The target is the pentacotripeptide-repeat region of a PRORP domain-containing protein from seed plants. The site is a mostly helical surface, with hydrophobic patches bordered by charged residues.

Target sequence: MEFYTTLVQGAMIGYTPDGMEIAQDTLQKMTARGWFLNPRIGSELLTAASGETFGGFTTANYIWDTLQSRGIVPMSSAVEAYYKGLKERDIPENDPRLSQVTRVVNNLQRRFASGRPM

Starting minibinder, 94 residues: SFESLSPGGKMAVLQIGLNQVKGYMIPLRKLNRRRFKAEKRLRKAQREAAKNNTGEVQRKIRAAQAEIAAIDKVILKLSKPFNAIARFVLDHLN

Computed backbone of the complex, before any changes:
């Protein structure tokens, strides 16, 4: 587990085509083992990629799009980290990606406001 | 060679490789943080230029662009050995 999560995070640094290929291959191996289907692991990767230390926001967008395409709902803390990362990068308010993420944030907040413990 | 190692020996080599990956991640994260800040300065200066395009604003734009380019060159230099090690570790994990 630690090997694979470290490889994904590291290989995405720097936006190189080779690094992105390594990250994709690592994710494929994790998926084959059933690890990436765990929302916690996907959330850890998204949270890490949303910080200032993982280059431009392409890495975070890739992870987000992968989670969405696979129907994996990230933990609310990871979605909030991604949302904050988008806002810190001065994404326009009318941007379709920001609108999509805002909707997910609101849905998660609504579910928690209905009485589910954190 | 790696293939002739015992399972314990193979794991030890892979752990060394992972530690090297973690070592490269430290300077790369610092470079990415600096790049993020330079990009914000660039966007701010470009917005100022849209309002009032002075020589001072153009110097800010050029300085930020030069900093980003210099950082990108260092990132590329570090990424080459980093990616080679990461590929090796990934290809031998099972």
């Amino acid at each position: 587990m630690e090997f694979y999560t470290t490889l994904v995070q590291g290989a995405m640094i720097g936006y190189t085509p080779d690094g992105m290929e390594i990250a994709q291959d690592t994710l494929q191996k994790m998926t084959a083992r059933g690890w990436f289907l765990n929302p916690r692991i996907g959330s850890e990767l998204l949270t890490a990629a949303s910080g200032e230390t993982f280059g431009g926001f392409t890495t975070a967008n890739y992870i987000w799009d992968t989670l969405q395409s696979r129907g994996i709902v990230p933990m609310s803390s990871a979605v909030e980290a991604y949302y904050k990362g988008l806002k810190e990068r001065d994404i326009p308010e009318n941007d379709p990606r920001l609108s999509q993420v805002t909707r997910v944030v609101n849905n998660l907040q609504r579910r928690f406001a209905s009485g589910r413990p954190m | 060679s790696f293939e002739s190692l015992s399972p314990g020996g193979k794991m030890a080599v892979l752990q060394i490789g992972l530690n090297q990956v973690k070592g490269y991640m430290i300077p790369l994260r610092k470079l990415n943080r600096r790049r993020f800040k330079a990009e914000k300065r660039l966007r701010k200066a470009q917005r100022e230029a849209a309002k009032n395009n002075t020589g001072e604003v153009q110097r800010k734009i050029r300085a930020a662009q030069a900093e980003i380019a210099a950082i990108d060159k260092v990132i590329l230099k570090l990424s080459k050995p980093f990616n080679a090690i990461a590929r090796f570790v990934l290809d031998h994990l099972n």

Initially, binder helix 1 runs across target F3, T6 and I13 and reaches target E52 and R89, while helix 2 covers target L7, I22 and D25. All structures and effects here come from computation, with no experimental measurement.

The first variant is L76D+L90F. Verdict: predicted neutral for binding. Binder L90 lies against target Y4, L7, D25, T26 and K29; the rigid phenylalanine keeps only the last three. The backbone hydrogen bond to target K29 passes to binder L93, and position 76 gives up a marginal touch on target T16. The starting design stays the incumbent, the design that receives the next edits.

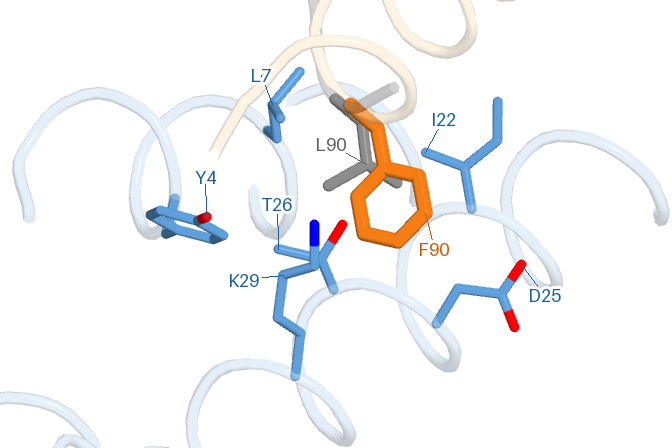
L90F beside target L7, D25 and K29, with the old side chain gray, the new one orange and target residues blue. The close-ups each come from a single predicted structure, whose polar contacts are dashed; the text goes by what most predictions agree on, which may be fewer bonds.

The predicted effect of M25A+L28F+R43Y on binding is negative. The variant cannot be placed reliably, so its contacts are unknown. Alanine may be too short to replace binder M25 over target Q9, G10 and I13, phenylalanine may crowd target I13, and tyrosine cannot reproduce binder R43's salt bridge to target D90.

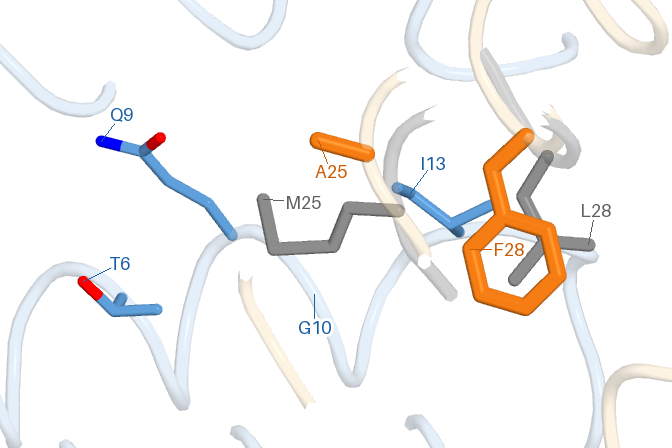
M25A+L28F laid onto the earlier design's pose, near target Q9, G10 and I13.

With Q15E+K40R, the modelled interaction is essentially undisturbed. Binder Q15 rests on target F3, whereas glutamate only grazes it, and binder M11 and L14 also leave that ring. Position 40 loses a faint contact with target E88. The incumbent stands.

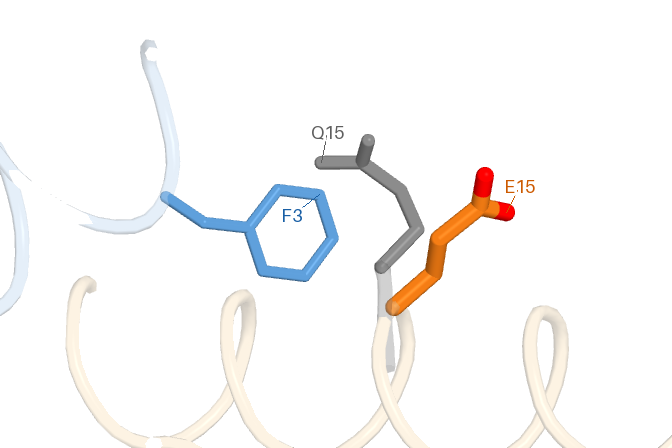
Q15E beside target F3.

Change: F2Y+P27V+N53D. Expected hold on the target: neither tighter nor looser. None of these positions engages the target steadily before or after, which probably explains the tolerance, although binder L14 and Q15 slip off target F3. The edits are dropped.

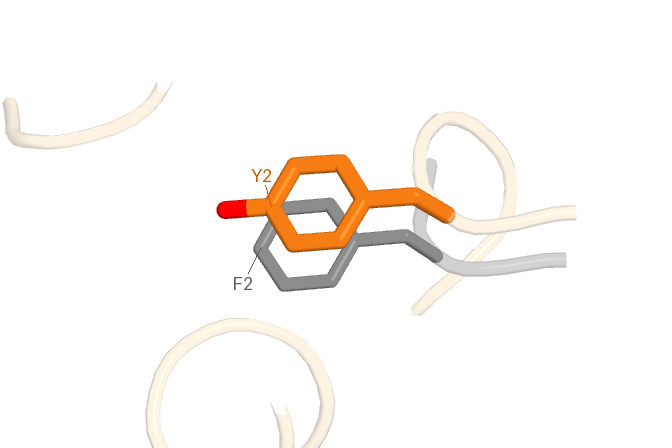
F2Y, with no target residue close enough to draw.

Variant: M25Q. Verdict: computed neutral for binding. Glutamine, similar in length to methionine, still covers target G10 and I13, and trades packing on target Q9 for a hydrogen bond to the target T6 backbone. Reach may matter more here than a wholly nonpolar side chain. The incumbent keeps methionine.

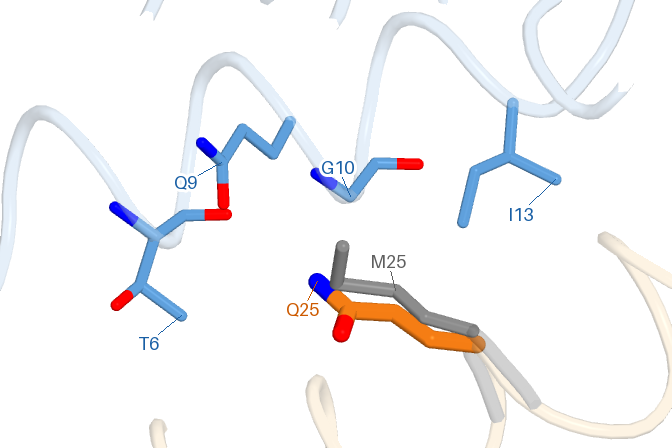
M25Q among target T6, Q9, G10 and I13.

The predicted effect of Q15R+L28M+N83D on binding is positive. Binder R15 stays on target F3 and adds a salt bridge to target E2, while binder M28 preserves the contact with target I13. Binder D83 remains against target I22, but loses asparagine's hydrogen bond to target T16 and sits near the like charge of target D18. The new ion pair may outweigh that cost, though no edit is isolated. This variant becomes the incumbent.

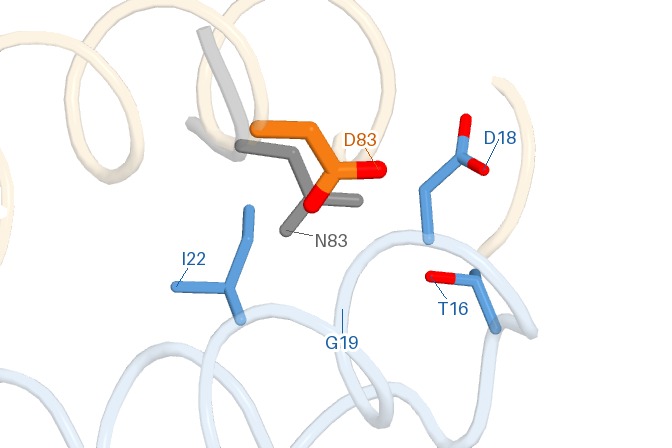
N83D among target T16, D18, G19 and I22.

Due to Y24F+L90I+L93M, the modelled interaction is undermined. Binder positions 24 and 93 keep their partners. Isoleucine at 90 gains target Y4 but loses target D25 and the backbone hydrogen bond to target K29; binder R15's salt bridge also disappears. Branching near the backbone may suit position 90 poorly, but the other edits could contribute.

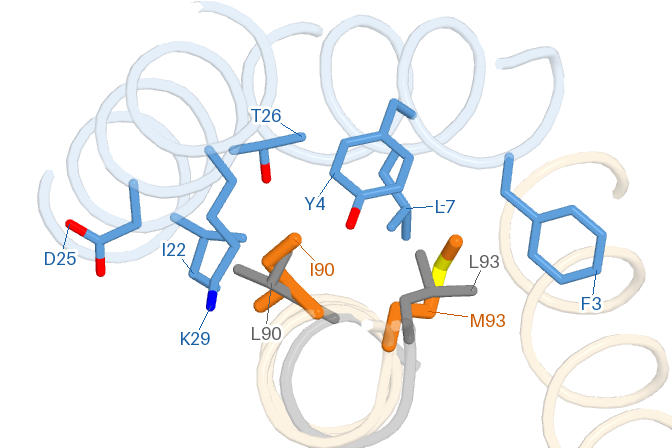
L90I+L93M near target F3, Y4, L7, D25 and K29.

Change: M28Q+R87W. Expected hold on the target: far looser. No dependable binding arrangement emerges. In the incumbent, M28 touches target I13, and R87 lies along target I22 while pairing with target D25. Replacing that charge with a bulky neutral ring is a plausible cause, alongside the added polarity at 28.

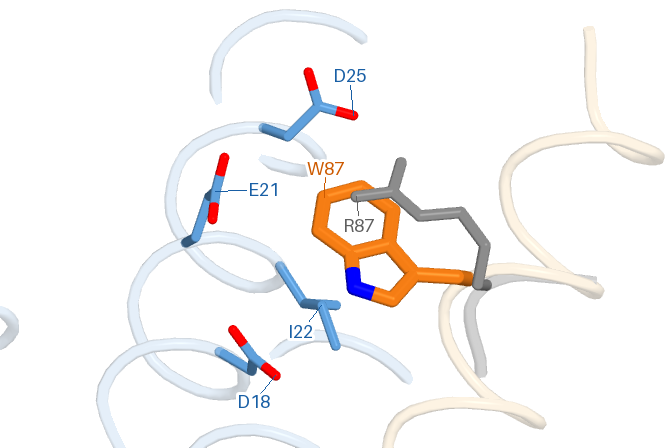
R87W near target D18, E21, I22 and D25.

Variant: Q58E+F82L. Verdict: predicted stabilizing for binding. Position 58 has no lasting target contact in either form. Binder F82 covers target G10 and A11, while leucine rests on target G10 alone. Elsewhere, binder D83 and R33 gain hydrogen bonds to the backbones of target G19 and E52, respectively. A smaller side chain may let helix 2 settle better, although Q58E cannot be discounted. Both edits enter the incumbent.

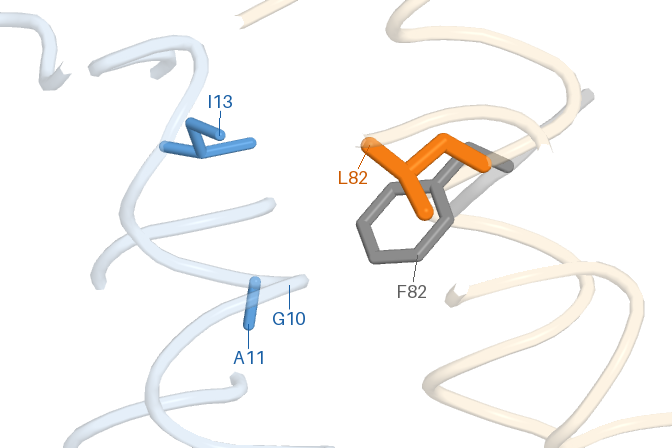
F82L beside target G10, A11 and I13.

The computed effect of F36Q on binding is positive. Binder F36 leans on target E52 and R89, whereas glutamine has no steady partner. Binder A86 gains packing on target I22, and binder L93 a backbone hydrogen bond to target K29, while contacts with target T53 and binder R15's salt bridge are lost. Releasing an aromatic ring from a charged outlying patch may let the main interface seat better. The edit is carried forward.

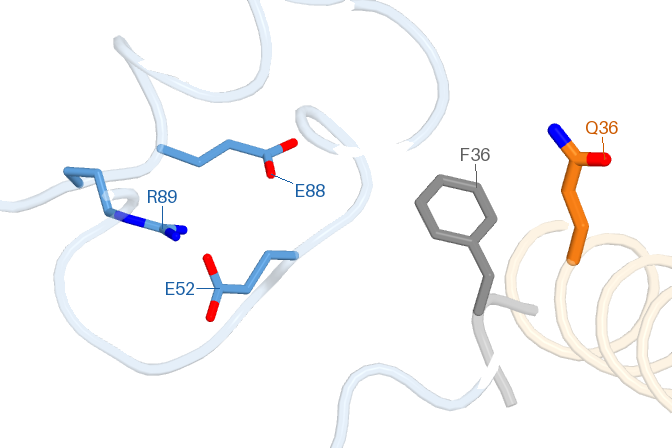
F36Q near target E52, E88 and R89.

Due to M28S+R29M+R87F, the predicted interaction is severely undermined. Binder S28 still reaches target I13, and position 29 loses only a glancing contact there. Binder F87 keeps target I22 but cannot pair with target D25, again suggesting that the charge matters. Binder I75 and L90 also lose target G14 and L7, respectively.

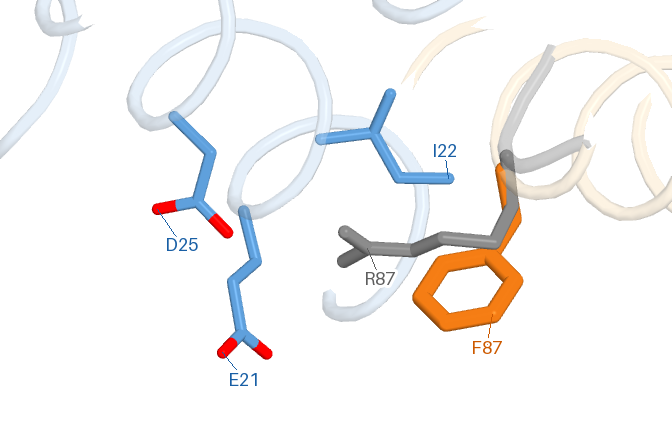
R87F beside target E21, I22 and D25.

Change: A86Y+R87M+N94D. Expected hold on the target: far looser. The complex is too uncertain to assign contacts. Tyrosine may not fit where binder A86 meets target I22, methionine cannot form the salt bridge to target D25, and aspartate could disturb binder N94's hydrogen bonds with target Y4 and R33.

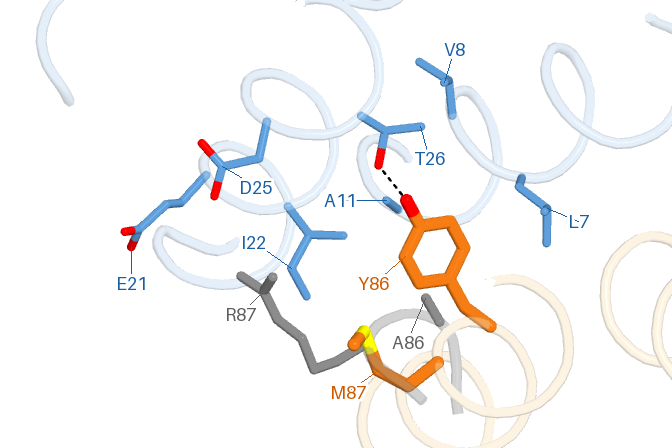
A86Y+R87M near target L7, A11, I22 and D25.

Variant: V89I+L93Y+N94Q. Verdict: predicted neutral for binding. Binder I89 still covers target F3 and L7, and binder Y93 target F3 and Y4, so both positions appear to accept extra bulk. Binder Q94 retains only the backbone hydrogen bond to target R33, while binder R15 regains target E2. The incumbent is unchanged.

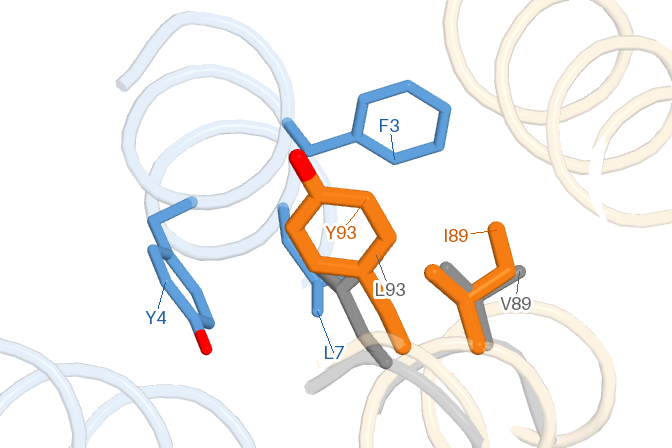
V89I+L93Y against target F3, Y4 and L7.

The modelled effect of S79N+D83L on binding is negative. In the current incumbent, D83 hydrogen-bonds to target T16. Binder N79 takes over that partner, which serine only brushed, and binder L83 spreads over target A11, D18, G19 and I22. Binder A86 loses target I22. Leucine may be screening the acidic target D18 from water, so more packing need not help.

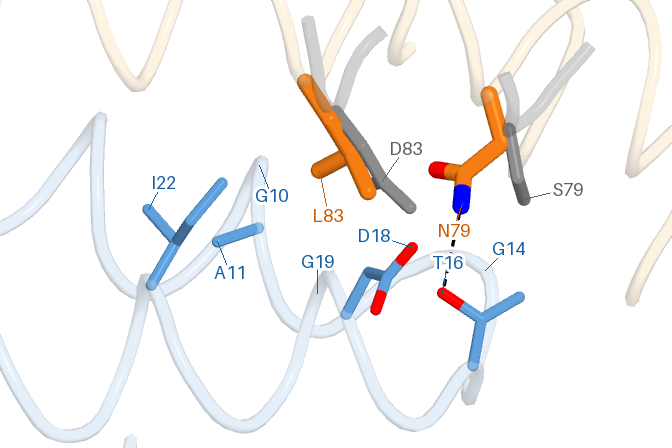
S79N+D83L near target A11, T16, D18 and I22.

Due to L82Y+L90H, the computed interaction is greatly undermined. Tyrosine loses leucine's light contacts around target G10. Histidine at 90 keeps target I22 and D25 but abandons target L7, T26 and K29. A polar ring probably fills this largely nonpolar pocket badly, though both edits may be responsible.

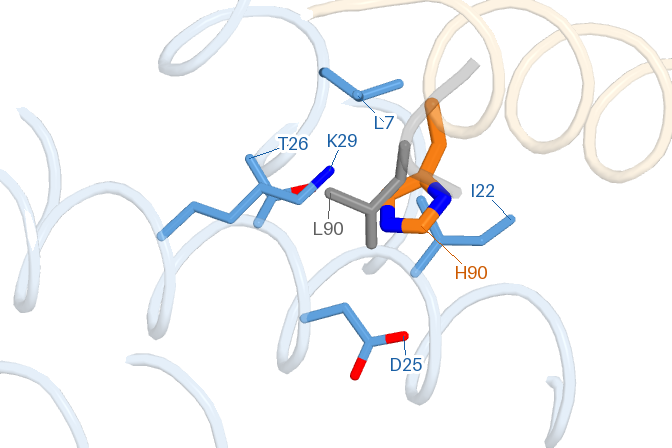
L90H among target L7, I22, D25, T26 and K29.

Change: L18D+D83L+R87E. Expected hold on the target: looser. Binder D18 keeps target F3, loses target T6 and L7, and brings a negative charge near target E2. Binder L83 again swaps a hydrogen bond for packing, and binder E87 stays on target I22 without the salt bridge. Both new carboxylates are likely mismatched with their acidic surroundings.

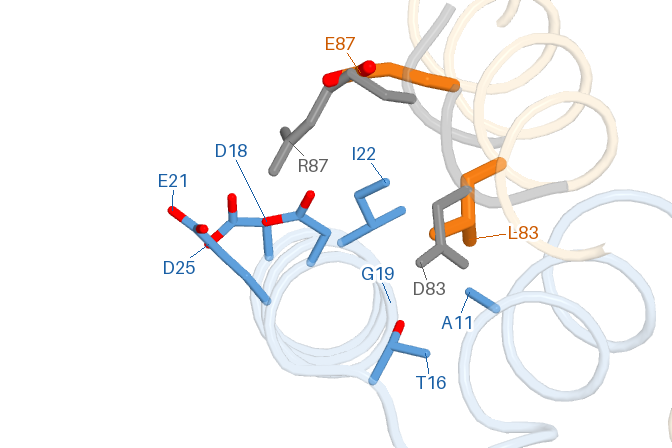
D83L+R87E near target T16, D18, I22 and D25.

Variant: L82H. Verdict: predicted destabilizing for binding. Where leucine only skims the surface, histidine hydrogen-bonds to the target G10 backbone and presses on target A11, while binder M25 loses target I13. The new bond may not repay the cost of shielding a polar ring and shifting its neighbours.

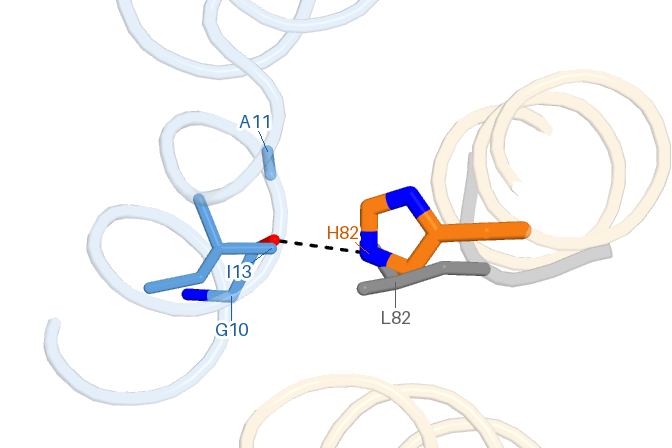
L82H beside target G10, A11 and I13.

The predicted effect of L93I+N94L on binding is neutral. Binder I93 keeps target F3 and Y4 but loses the backbone hydrogen bond to target K29. Binder L94 exchanges some hydrogen bonding for packing against target Y4, K29 and R33, apparently an even trade. Neither edit is kept.

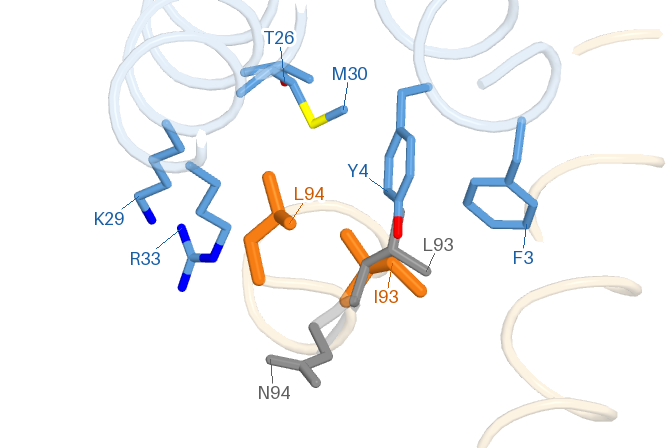
L93I+N94L near target F3, Y4, K29 and R33.

The best design carries Q15R+L28M+F36Q+Q58E+F82L+N83D. It is predicted to bind far better than the start, with a confidently modelled interface.

Final sequence: SFESLSPGGKMAVLRIGLNQVKGYMIPMRKLNRRRQKAEKRLRKAQREAAKNNTGEVERKIRAAQAEIAAIDKVILKLSKPLDAIARFVLDHLN

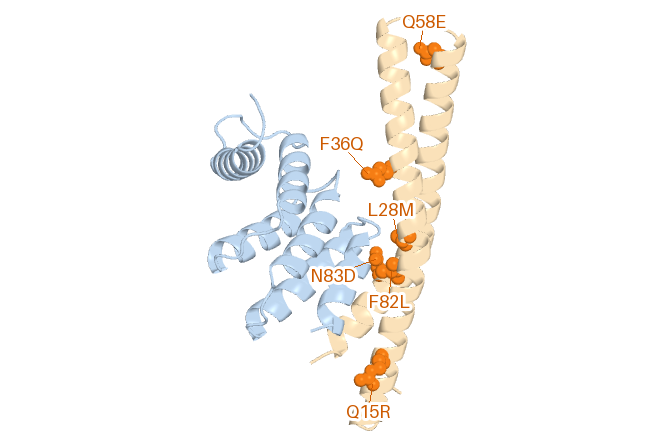
The final complex, with the target pale blue, the binder pale orange and side chains that differ from the start as orange spheres.

The predictions favor a hydrophobic core, with binder L18, V89, L90 and L93 covering the patch around target F3, Y4 and L7. Positions 89 and 93 tolerate other largely nonpolar residues, while leucine is the safest choice at 90. Long, flexible side chains at binder 25 and 28 suit target I13. Leucine is preferred to a ring at 82, and glutamine to phenylalanine at 36.

Around that core, the favored design pairs binder K22 with target E2 and binder R87 with target D25, and keeps a small hydrogen-bonding residue at 83 facing target T16. Every variant replacing binder R87 fares worse, though always with other edits present. The predictions argue against histidine at 82 and, less directly, against leucine at 83, bulk at 86, a polar ring at 90, and acids at 18 or 87.